Mutating a nanobody against a DUF433 protein

The target was a DUF433 domain-containing protein from Alienimonas, possibly a single domain of it.

Target sequence: MSAPEVAGSAVIQVDPEILGGMPVFAGTRVPVDTLFVYLRKGYRVEDFCDHFPAVTAEQAGAVLEWTGRQLAAAA

Starting nanobody, numbered sequentially along the chain: QVQLQESGGGLVQPGGSLRLSCAASGSTSSIHNMGWYRQAPGKQRELVAAISKRGNTEYADSVKGRFTISRDNAKNTVYLQMNSLKPEDTAVYYCTAGAVPLFITYWGQGTQVTVSS

All structures and binding outcomes here were predicted by computer, and none was measured.

The mutant R54H/I104F scored below the starting design and could not be placed reliably on the target. The binder's R54, in CDR2, had rested against the target's D50 and hydrogen-bonded to it through its own backbone, while I104, in CDR3, only grazed the target's A57 and E58. Histidine is shorter than arginine and mostly uncharged, so it may have suited the aspartate less well, though the bulkier phenylalanine could also have been responsible.

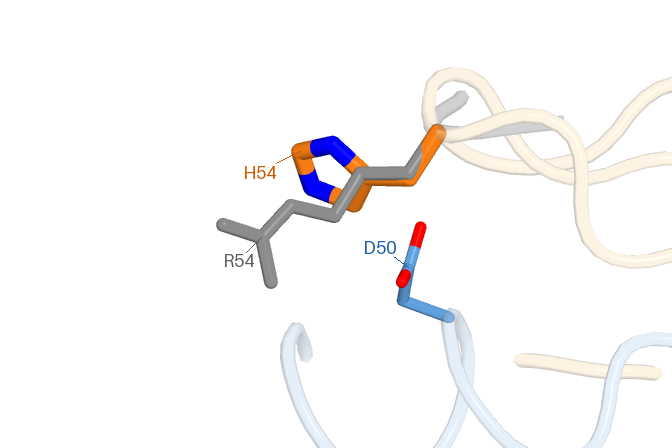
R54H near the target's D50, overlaid on the starting pose, with the old side chain gray, the new one orange and target residues blue. Dashes in these pictures mark polar contacts in a single prediction; a bond that most other predictions lack is treated as absent in the text.

The calculation disfavored N33F/V100N, which also lacked a dependable pose. In CDR1, N33 had hydrogen-bonded to the backbone of the target's C49 and P53, and in CDR3, V100 had lain against the target's V45 and E46. A large ring may not fit where the asparagine sat, and a polar amide is a poor partner for a valine surface.

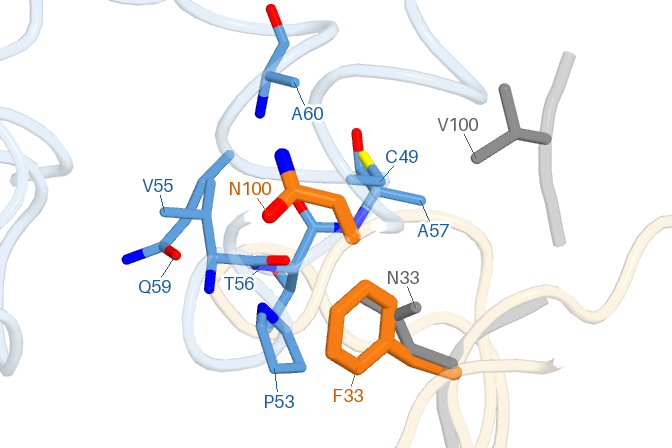
N33F and V100N overlaid on the starting pose, with target residues including C49, P53 and A57.

K53N/P101G/F103W was predicted to weaken binding, and its position on the target was uncertain. The binder's K53 and P101 had made only glancing contact, but F103 had covered a nonpolar helical patch formed by the target's V45, A57, G61 and L64. Tryptophan may have been too large there, or glycine may have loosened CDR3.

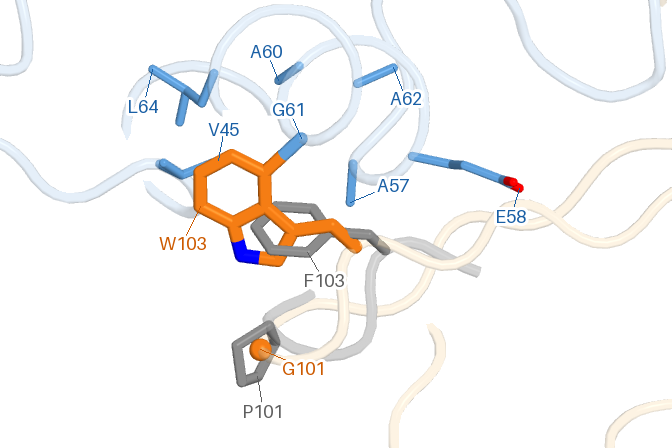
F103W and P101G, with target residues including V45, A57, G61 and L64.

I51V/R54N/N56S, confined to CDR2, scored below the starting design and gave no trustworthy complex. The binder's I51 was peripheral, whereas N56 had hydrogen-bonded to both the side chain and the backbone of the target's D50 and leaned on its P53. Serine might not reach those partners, and replacing R54 removed a positive charge beside the same aspartate.

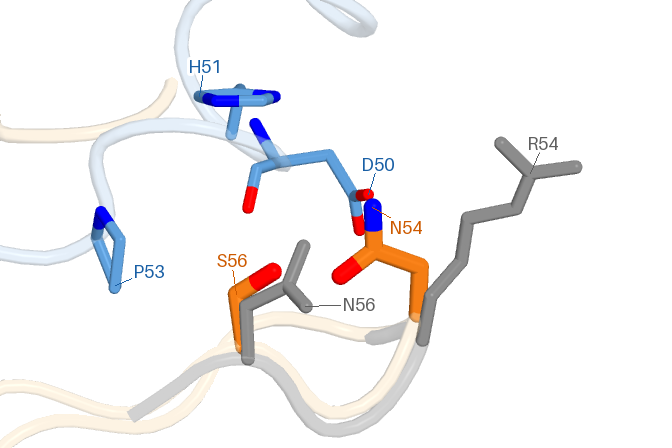
N56S and R54N overlaid on the starting pose, near the target's D50, H51 and P53.

H32N/S52L/T105H was expected to be a weaker binder, again without a settled pose. The binder's H32 had touched the target's E46, and T105 had met the target's E58 through packing and a backbone hydrogen bond. The clearest chemical loss was at the binder's S52, which had bonded to the side chain and backbone of the target's D50. Leucine adds bulk and has no hydroxyl to offer.

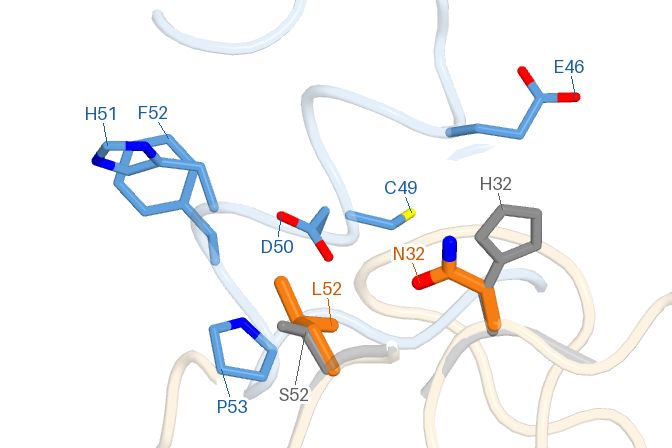
S52L and H32N overlaid on the starting pose, with target residues including E46, C49 and D50.

S52D/F103M was disfavored by the calculation and could not be positioned with confidence. Aspartate at binder position 52 would put a negative charge beside the target's D50, and methionine would exchange the flat ring on the nonpolar patch for a flexible chain. Either could have been costly.

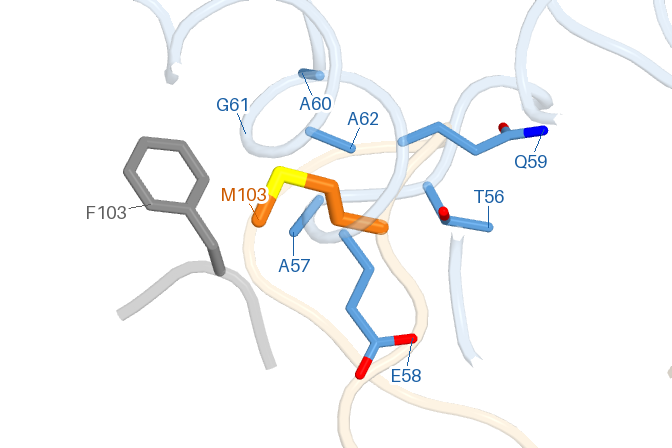
F103M overlaid on the starting pose, with target residues including A57, E58 and G61.

The mutant S52N/N56Y/T57S scored lower than the starting design, with no reliable binding geometry. The binder's T57 had hardly met the target, but the other two mutations enlarged both side chains that bonded to the target's D50. Asparagine and tyrosine can donate hydrogen bonds, so size and geometry may matter here as much as polarity.

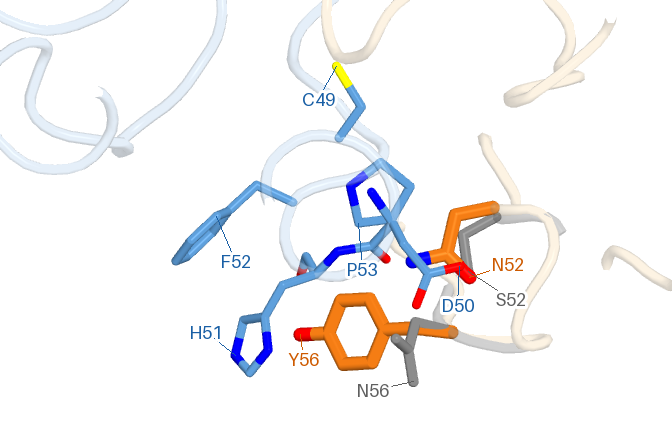
N56Y and S52N overlaid on the starting pose, with target residues including D50 and P53.

Weaker binding was predicted for I51S/S52E/R54I, whose pose was also unresolved. Beside the target's D50, it introduced a negative charge and removed a positive one, a plausibly repulsive combination. Serine in place of the binder's I51 may also have deprived CDR2 of hydrophobic support.

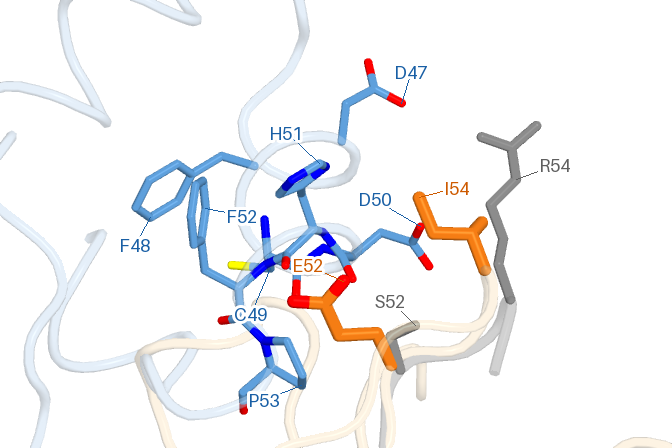
S52E and R54I overlaid on the starting pose, with target residues including C49, D50 and H51.

P101S/I104V/T105L scored above the starting design and became the running best. The binder's S101 and V104 stayed at the margin of the interface. L105 kept the backbone hydrogen bond and packing with the target's E58 and also reached the target's T56. That added contact is a likely contributor, although the three mutations were not separated. Elsewhere, the binder's H32 gained a hydrogen bond to the backbone of the target's E46, while N33 and N56 eased off the target's P53 and F103 off its A57.

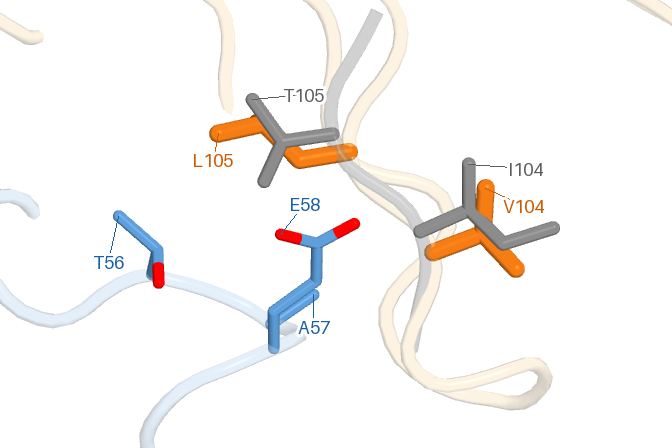
T105L and I104V beside the target's T56, A57 and E58.

N33R/S52D/F103Y scored far below the running best and had no credible pose. Arginine is much longer than the asparagine that had bonded to the backbone of the target's C49. The new aspartate again threatened repulsion from the target's D50, and tyrosine would bring a hydroxyl to the nonpolar patch of V45, G61 and L64. The penalty could not be divided among them.

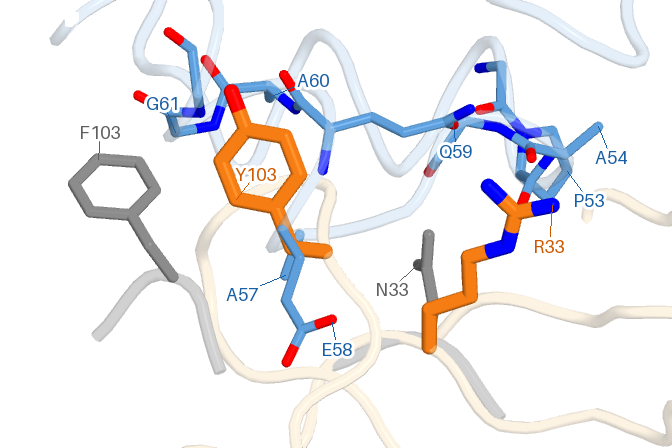
F103Y and N33R overlaid on the earlier pose, with target residues including P53, A57 and G61.

R54K/F103V/V104S was expected to be a much weaker binder, and its placement was uncertain. Lysine preserved the charge near the target's D50, and the binder's V104 had been marginal. Suspicion therefore fell mainly on F103V, since valine is probably too short to cover the surface that the ring had occupied.

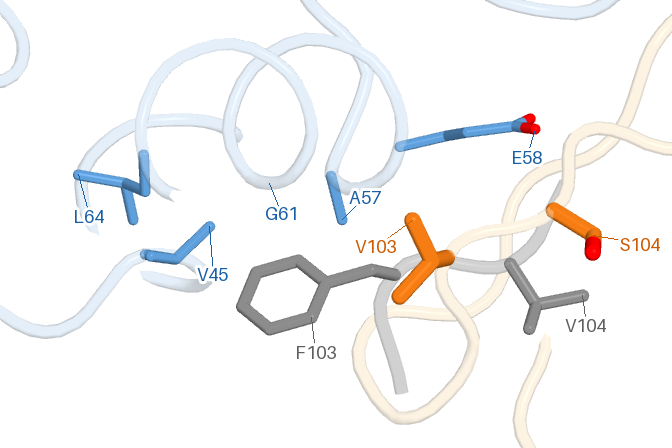
F103V and V104S near the target's V45, A57, E58, G61 and L64.

The calculation disfavored S101E/F103L/L105T. The binder's E101 held no steady contact, perhaps because the target's E46 nearby carries the same charge. L103 kept the target's G61 but lost V45 and L64, and T105 gave up the target's T56. The binder's H32 also lost its hydrogen bond. A new salt bridge from R54 to the target's D50 evidently did not compensate.

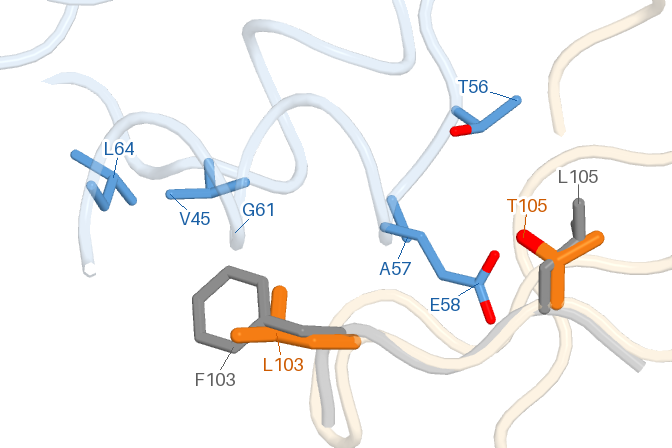
F103L and L105T, with target residues including V45, T56, G61 and L64.

H32Y/E58N was predicted to weaken binding relative to the running best. The binder's Y32 lay against the target's E46 and D50 without the histidine's hydrogen bond to the E46 backbone. In CDR2, N58 touched the target's A54 just as the glutamate had, and R54 again formed a salt bridge with the target's D50. The tyrosine's bulk or the lost charge may have mattered, but the contacts gave no clear explanation.

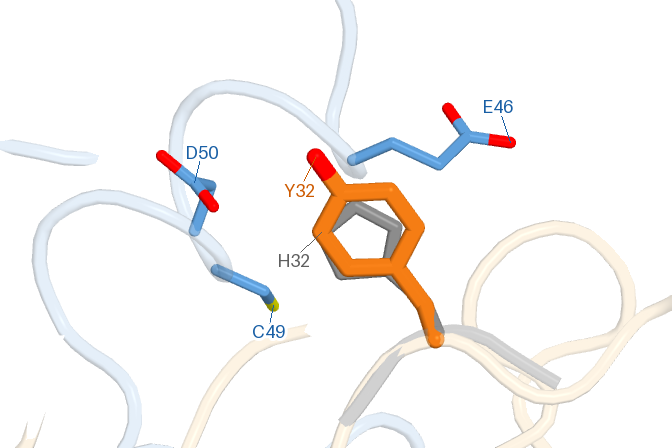
H32Y beside the target's E46, C49 and D50.

A50V/A99V was predicted to strengthen binding and became the running best. In CDR2, V50 packed on the target's P53 as the alanine had, and the binder's E58 now reached that proline too. In CDR3, V99 still only brushed the target's A57, while F103 lost contact with the target's V45. A larger nonpolar side chain may have fitted the proline ring more snugly, although a contribution from V99 could not be excluded.

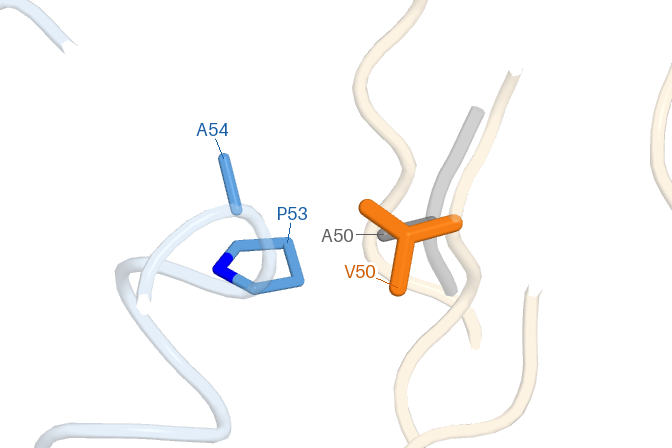
A50V beside the target's P53 and A54.

T57M/F103L scored below the running best. The binder's M57, like the threonine, scarcely met the target's P53. L103 retained the target's G61 but no longer reached L64. Both mutants with this leucine thus covered less of the nonpolar patch, suggesting that the ring's reach mattered.

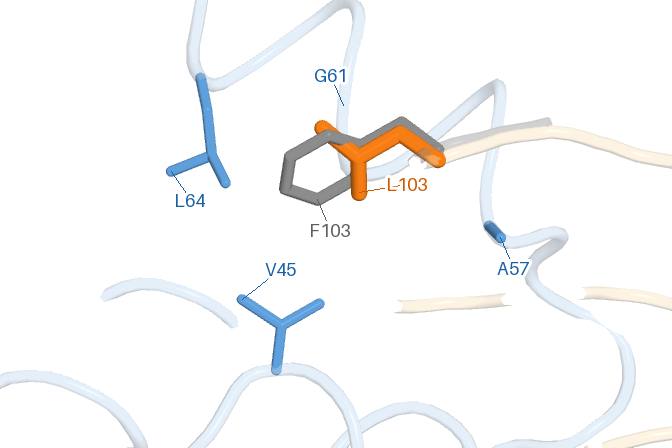
F103L near the target's V45, A57, G61 and L64.

H32N/N33T was favored by the calculation and became the running best. The binder's H32 had touched the target's E46, C49 and D50 and bonded to the E46 backbone, but N32 only skimmed E46. T33 stayed against the target's P53 without the asparagine's hydrogen bonds to the C49 and P53 backbone. Meanwhile, the binder's S52 regained its bond to the backbone of the target's D50, and N56 returned to the target's P53. Smaller CDR1 side chains may have let CDR2 seat more closely. H32N had earlier failed alongside S52L/T105H, so a losing mutant need not condemn each of its mutations.

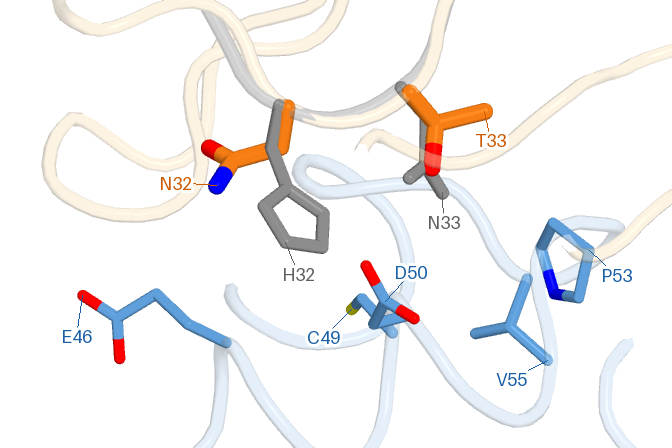
N33T and H32N, with target residues including E46, C49, D50 and P53.

The best design overall carried H32N/N33T/A50V/A99V/P101S/I104V/T105L. It scored far above the starting design, and its predicted interface was moderately confident.

Final sequence: QVQLQESGGGLVQPGGSLRLSCAASGSTSSINTMGWYRQAPGKQRELVAVISKRGNTEYADSVKGRFTISRDNAKNTVYLQMNSLKPEDTAVYYCTAGVVSLFVLYWGQGTQVTVSS

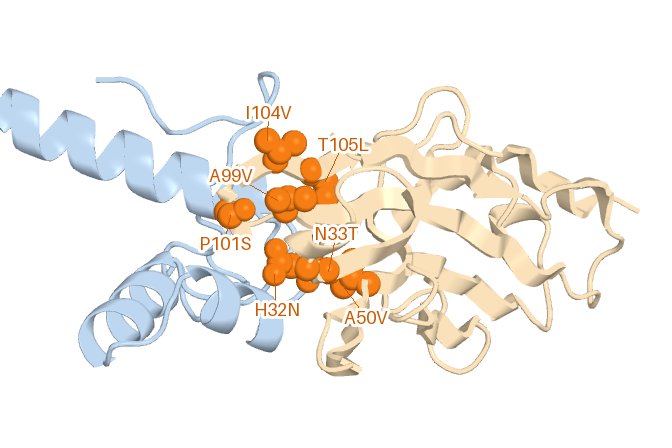
The final complex, with the target pale blue, the binder pale orange and the mutated side chains as orange spheres.

Against this target, the predictions favored a CDR2 that held the target's D50 with small hydrogen-bond donors at binder positions 52 and 56, serine and asparagine, and with R54, which formed a salt bridge in the final design. They favored compact side chains, T33 and V50, against the target's P53, with the binder's E58 and framework L47 against the target's A54. In CDR3 they favored nonpolar coverage: V100 on the target's V45, E46, C49 and A57, the ring of F103 on G61 and L64, and L105 on T56 and E58.

They disfavored mutants with acidic or larger residues at binder position 52, bulky residues at 33, or any tested replacement of R54, N56 or F103. Because mutations always came in groups, these preferences remained inferences rather than isolated effects.